Target: the DUF1127 domain-containing protein from Rhodobacterales.

Target sequence: MAYANITEHLGHGLTARIRTALDAYKAARTQRAEYRRTVDELSNLSDRELTDLGLGRYDIPEVARRHVYGH

Starting nanobody (VHH), numbered sequentially along the chain: QVQLVESGGGLVQAGDSLTLSCAASGRTDSIKVMGWFRQHPGKEREFVASILWSIGLSYYADSVKGRFTISRDDVKNMVYLQMNSLKPEDTAVYYCAADLGYRRVIRPSEAAYWGQGTQVTVSS

All structures and binding changes described here were predicted by computation, not observed in an experiment.

## Trial 1: R104S

Arg104, in the binder's CDR3, lay against target Leu53 and shared a backbone-to-backbone hydrogen bond with target Asp52. The R104S swap enhanced predicted affinity and was carried forward.

Ser104 held no steady contact, but its neighbour Val105 now met target Leu53. Removing the long side chain may have let the loop settle differently.

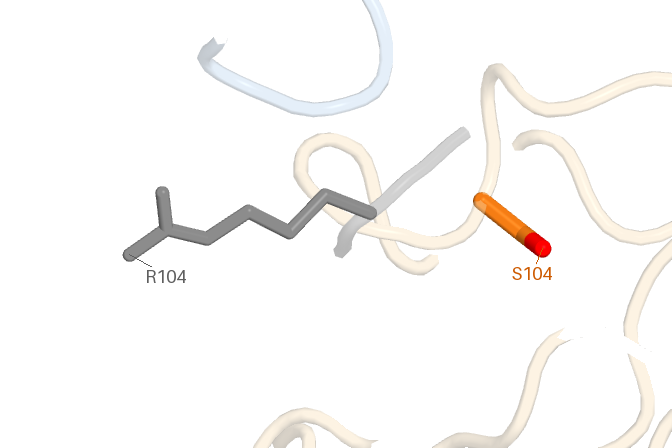
R104S, with the old binder laid onto the new pose and no target residue near enough to draw; close-ups show old side chains in gray, new ones in orange and target residues in blue. Only one of the repeated predictions is pictured each time, with dashes for its possible hydrogen bonds; the text follows the consensus of the predictions, so the two can differ.

## Trial 2: S54R, I55V, Y59K, Y102K

In CDR2, Ser54 hydrogen-bonded to target Arg37 and Glu41, Ile55 nestled against target Thr38, Glu41 and Leu42, and Tyr59 touched target Leu53. In CDR3, Tyr102 covered target Leu45, Glu49 and Leu53. With the best design so far as the baseline, these swaps lowered predicted affinity and were dropped.

The variant could not be placed reliably on the target. Adding three positive charges around partly nonpolar contacts was a plausible cause, though no swap could be singled out.

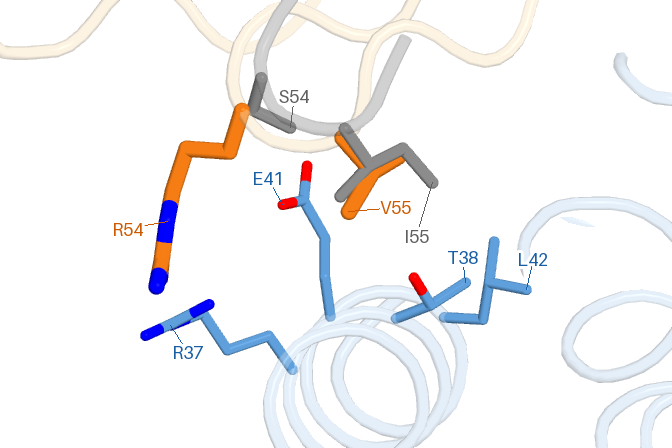
I55V and S54R, with target Arg37, Thr38, Glu41 and Leu42.

## Trial 3: L52Y, Y102R

Leu52 in CDR2 touched only target Leu53, while binder Tyr102 spanned target Leu45, Glu49 and Leu53. The prediction was that making both swaps would compromise binding, and the pair was set aside.

No dependable pose emerged. Losing an aromatic cover over the target leucines may have hurt, but the two effects were not separated.

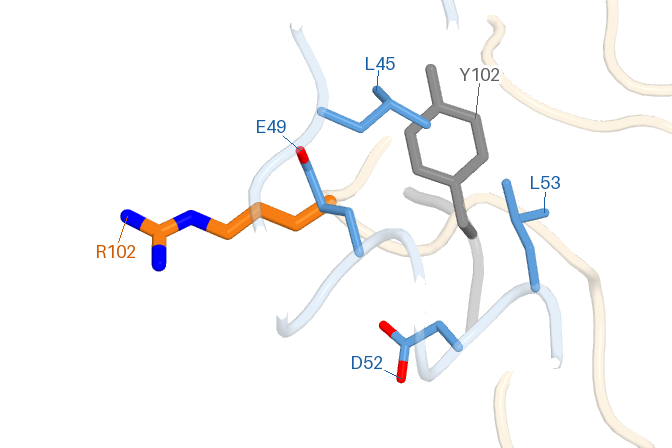
Y102R laid onto the earlier design's pose, with target Leu45, Glu49, Asp52 and Leu53.

## Trial 4: L52Y, D99L

The swap of binder Leu52, beside target Leu53, was now paired with one at CDR3 Asp99, which had no lasting target contact. This set outperformed the best design so far in predicted binding, and both swaps were kept.

Tyr52 hydrogen-bonded to target Glu41 and lay against Glu41, Leu42, Leu45 and Leu53, while binder Leu99 stayed out of steady contact. Binder Arg103 gained a salt bridge to target Asp52, and Ser104 replaced Val105 against target Leu53. Tyrosine seemed to suit the site, offering a ring to the leucines and a hydroxyl to the acid, although D99L may have helped indirectly.

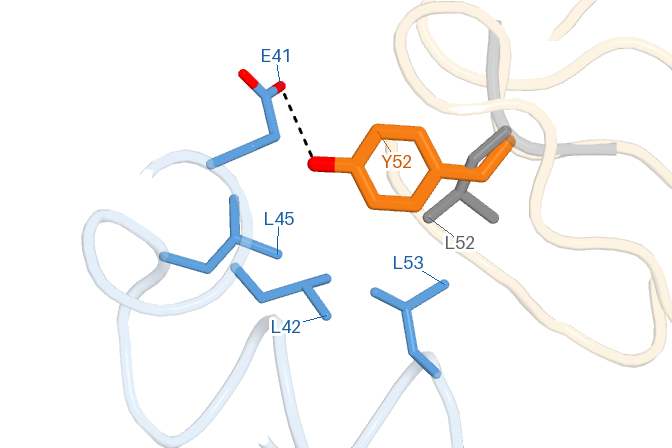
L52Y, with target Glu41, Leu42, Leu45 and Leu53.

## Trial 5: Y59F, Y102N, R103G, S104D

Binder Tyr59 grazed target Leu53. In CDR3, Tyr102 covered target Leu45, Glu49 and Leu53, Arg103 paired with target Asp52, and Ser104 met target Asp52 and Leu53. With these swaps included, the binder was predicted to fall far short of the best design so far.

The complex could not be modelled with confidence. Removing a salt bridge while placing an acid near target Asp52 probably spoiled the charge match.

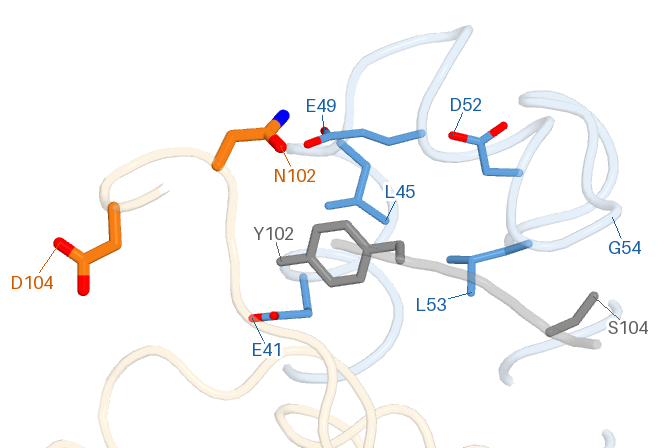
Y102N and S104D laid onto the earlier design's pose, with target residues including Leu45, Glu49, Asp52 and Leu53.

## Trial 6: G56R, Y59H, Y102F, S104W

Binder Gly56 and Tyr59 only brushed target His67 and Leu53, respectively. Binder Tyr102 rested on target Leu45, Glu49 and Leu53, and Ser104 on target Leu53, with its backbone bonded to target Asp52. The swaps sharply reduced predicted affinity and were discarded.

No reliable pose was found. Arginine and tryptophan may have crowded sites that had held very small residues.

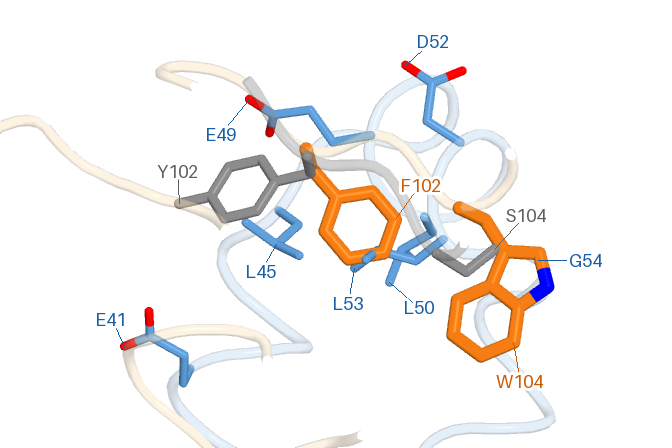
Y102F and S104W laid onto the earlier design's pose, with target residues including Leu45, Glu49, Asp52 and Leu53.

## Trial 7: V105R

Val105 in CDR3 no longer had a steady partner on the target. Against the best design so far, V105R lowered predicted affinity, so valine stayed.

Arg105 found no partner either, and the contacts did not explain the loss.

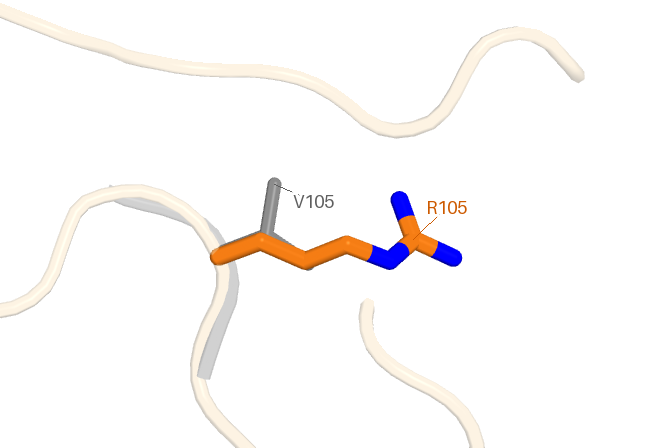
V105R, with no target residue close enough to draw.

## Trial 8: Y102R, V105R

Binder Tyr102 lay across target Leu45, Glu49 and Leu53, whereas binder Val105 made no stable contact. Making both swaps was predicted to compromise binding severely, and the pair was dropped.

The variant had no trustworthy pose. It fared worse than V105R alone, suggesting that Y102R added a cost in this version of the loop.

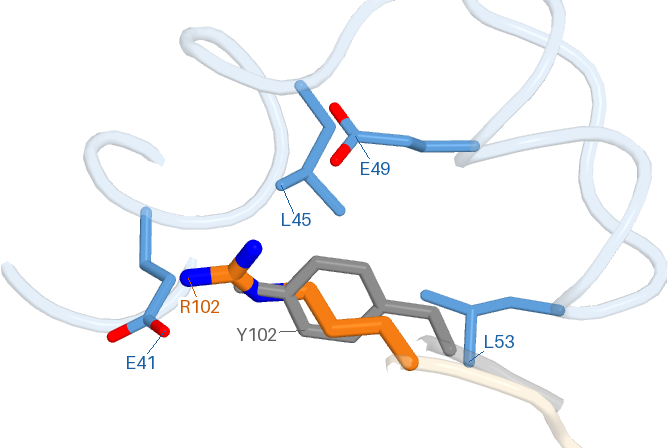
Y102R, with target Glu41, Leu45, Glu49 and Leu53.

## Trial 9: Y52H, I55L, L57K, S104N

In CDR2, Tyr52 engaged target Glu41 and the nearby leucines, Ile55 met target Thr38, Glu41 and Leu42, and Leu57 leaned on target Val63 and His67. Binder Ser104 adjoined target Asp52 and Leu53. In predicted binding, this set stood far below the best design so far.

Its placement on the target was uncertain. Three CDR2 packing residues had changed together, and a charged lysine beside target Val63 was one likely liability.

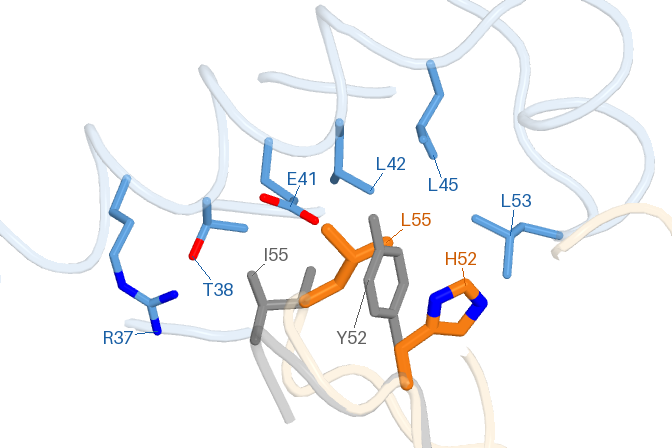
I55L and Y52H laid onto the earlier design's pose, with target residues including Thr38, Glu41, Leu42, Leu45 and Leu53.

## Trial 10: Y52N, I55V, R103K, S104R

Binder Tyr52 and Ile55 both pressed on target Glu41 and Leu42, while binder Arg103 and Ser104 held target Asp52. As long as it carried these swaps, the binder was expected to trail the best design so far by a wide margin.

No convincing complex resulted. The smaller asparagine and valine may have left the CDR2 site underfilled, though the CDR3 swaps could also have contributed.

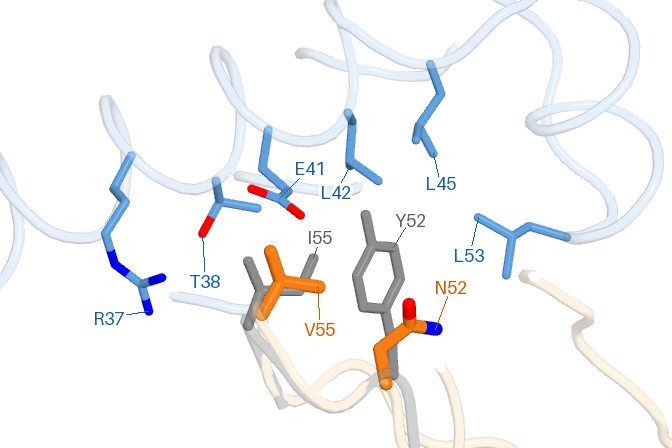
I55V and Y52N laid onto the earlier design's pose, with target residues including Thr38, Glu41, Leu42, Leu45 and Leu53.

## Trial 11: Y52L, G56P, Y102H, S104Y

Binder Tyr52 and Tyr102 shared target Leu45 and Leu53, Gly56 skimmed target His67, and Ser104 met target Asp52 and Leu53. These swaps greatly reduced computed affinity and were not kept.

Without a reliable pose, the cause stayed open. Both tyrosines were lost, and proline may have distorted CDR2 where glycine had allowed backbone freedom.

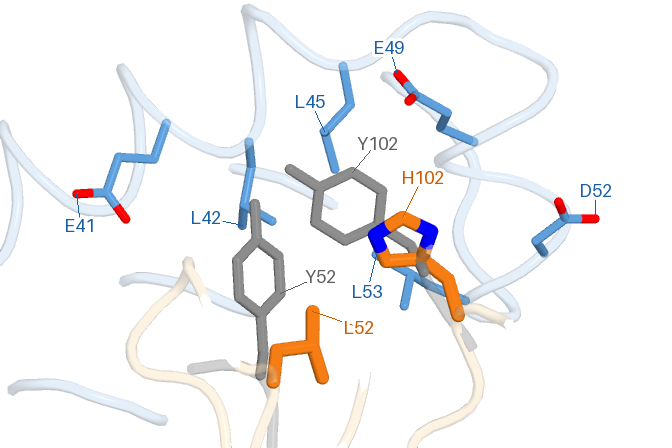
Y102H and Y52L, with target Glu41, Leu42, Leu45, Glu49, Asp52 and Leu53.

## Trial 12: Y52L, E110D

Binder Tyr52 hydrogen-bonded to target Glu41 and contacted Leu42, Leu45 and Leu53, while CDR3 Glu110 had no persistent contact. Relative to the best design so far, the pair lowered predicted affinity and was set aside.

Leu52 reached only target Leu53, Asp110 made no steady contact, and binder Arg103 lost its packing against target Asp52. The shrunken footprint pointed to the loss of Tyr52 as the cause, although E110D was not excluded.

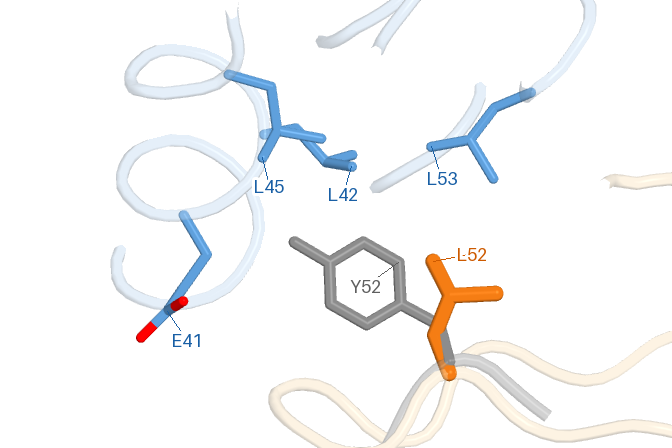
Y52L, with target Glu41, Leu42, Leu45 and Leu53.

## Trial 13: G101L, Y102R

In CDR3, Gly101 had no regular target contact, and Tyr102 covered target Leu45, Glu49 and Leu53. Making both swaps was predicted to leave binding about the same, so the best design so far stood.

Arg102 still touched both target leucines and formed a salt bridge with target Glu49. Leu101 made no steady contact, and binder Tyr52 lost its hold on target Leu42 and Leu45. The new charge pair may have offset that lost packing. Leu101 perhaps helped the loop accommodate arginine, though the earlier Y102R variants also differed elsewhere.

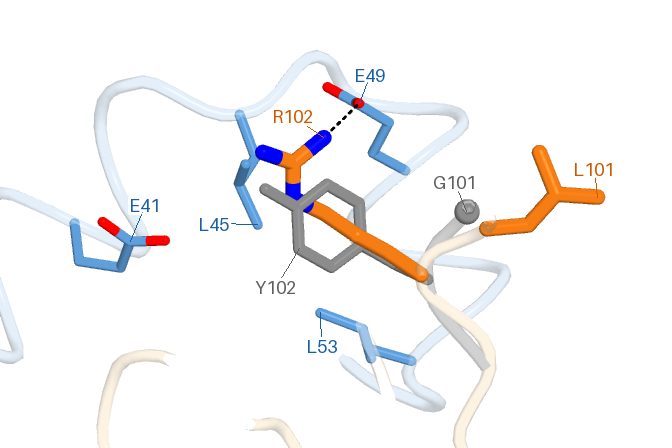
Y102R and G101L, with target Glu41, Leu45, Glu49 and Leu53.

## Trial 14: L57E, Y59I

Binder Leu57 sat against target Val63 and His67, and binder Tyr59 lightly touched target Leu53. This set greatly underperformed the best design so far in predicted binding.

No pose could be trusted. As with lysine in trial 9, a charge at position 57 probably suited the nonpolar valine poorly, but neither swap was tested alone.

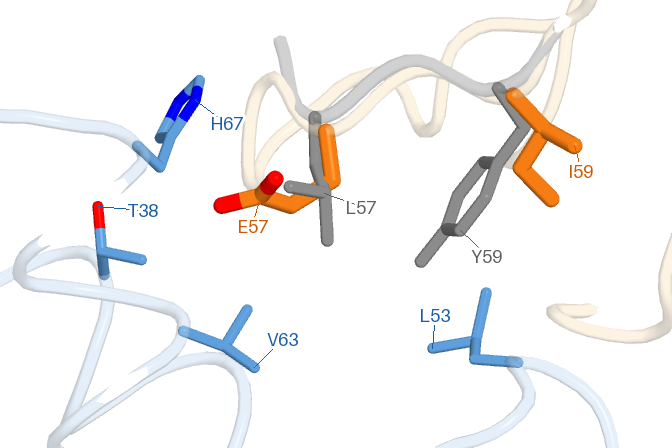
L57E and Y59I laid onto the earlier design's pose, with target Thr38, Leu53, Val63 and His67.

## Trial 15: S58T, G101L, Y102R, E110D

Ser58 in CDR2 and Gly101 and Glu110 in CDR3 had no steady contacts, while Tyr102 lay on target Leu45, Glu49 and Leu53. With all four swaps included, the binder was predicted to outbind the best design so far, and it took that place.

Arg102 touched target Leu45 and formed a salt bridge with target Glu49. The other new residues had no lasting contacts. Binder Leu57 now reached target Leu42, and Ser104 added a hydrogen bond to the backbone of target Asp52. Comparison with trial 13 suggested that S58T, E110D or both tipped the balance, perhaps by adjusting the loops.

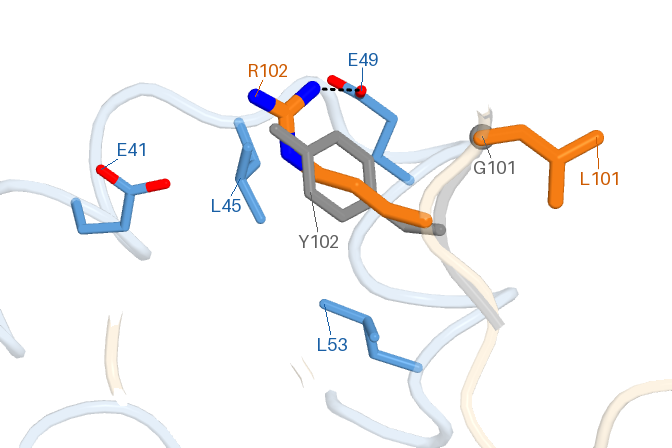
Y102R and G101L, with target Glu41, Leu45, Glu49 and Leu53.

## Trial 16: I55R, R103L

Binder Ile55 fitted against target Thr38, Glu41 and Leu42, with a backbone hydrogen bond to target His67. Binder Arg103 formed a salt bridge with target Asp52. The two swaps strongly reduced predicted affinity and were dropped.

The variant could not be positioned confidently. Putting a charge in a packing site while removing one from a salt bridge probably mismatched both loops.

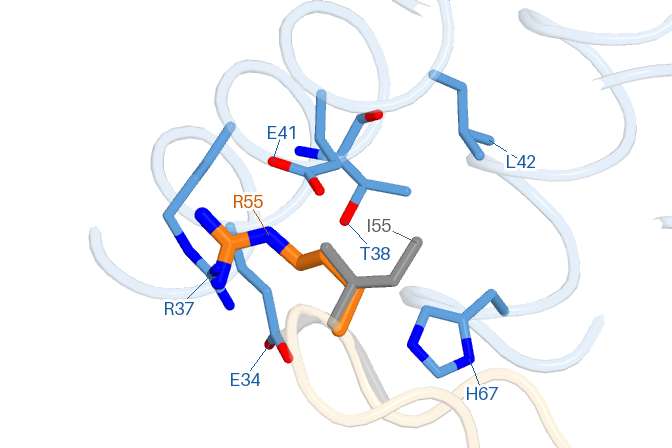
I55R laid onto the earlier design's pose, with target residues including Arg37, Thr38, Glu41, Leu42 and His67.

## The final design

The best design overall came from trial 15 and carried L52Y, S58T, D99L, G101L, Y102R, R104S and E110D. Its predicted binding was far better than that of the starting nanobody, and its interface was modelled with moderate confidence.

Final sequence: QVQLVESGGGLVQAGDSLTLSCAASGRTDSIKVMGWFRQHPGKEREFVASIYWSIGLTYYADSVKGRFTISRDDVKNMVYLQMNSLKPEDTAVYYCAALLLRRSVIRPSDAAYWGQGTQVTVSS

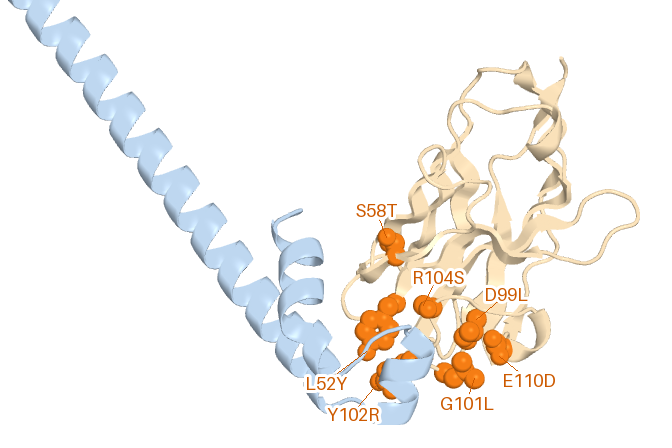
The whole final complex, with the target in pale blue, the binder in pale orange and side chains that differ from the start as orange spheres.

## What this target wants from a binder

The predictions favored covering the target's Leu42, Leu45 and Leu53 while supplying partners for its acidic Glu41, Glu49 and Asp52. In CDR2, that meant tyrosine at 52 to reach both the leucines and Glu41, and a small polar Ser54 to hydrogen-bond with target Arg37 and Glu41. Nonpolar Ile55 and Leu57 extended the packing to target Thr38, Val63 and His67.

In CDR3, they favored Arg103 opposite target Asp52, with a compact Ser104 along the target backbone. Position 102 accommodated tyrosine or an arginine paired with target Glu49, though arginine held up only in designs that also had Leu101. Positions without steady contacts mattered too, as V105R showed.

The predictions argued against charges at binder positions 55 and 57, smaller residues at 52, bulky or acidic residues at 104, arginine at 105, and replacing Arg103. Most of these warnings came from combined swaps, so they were less certain for any single position.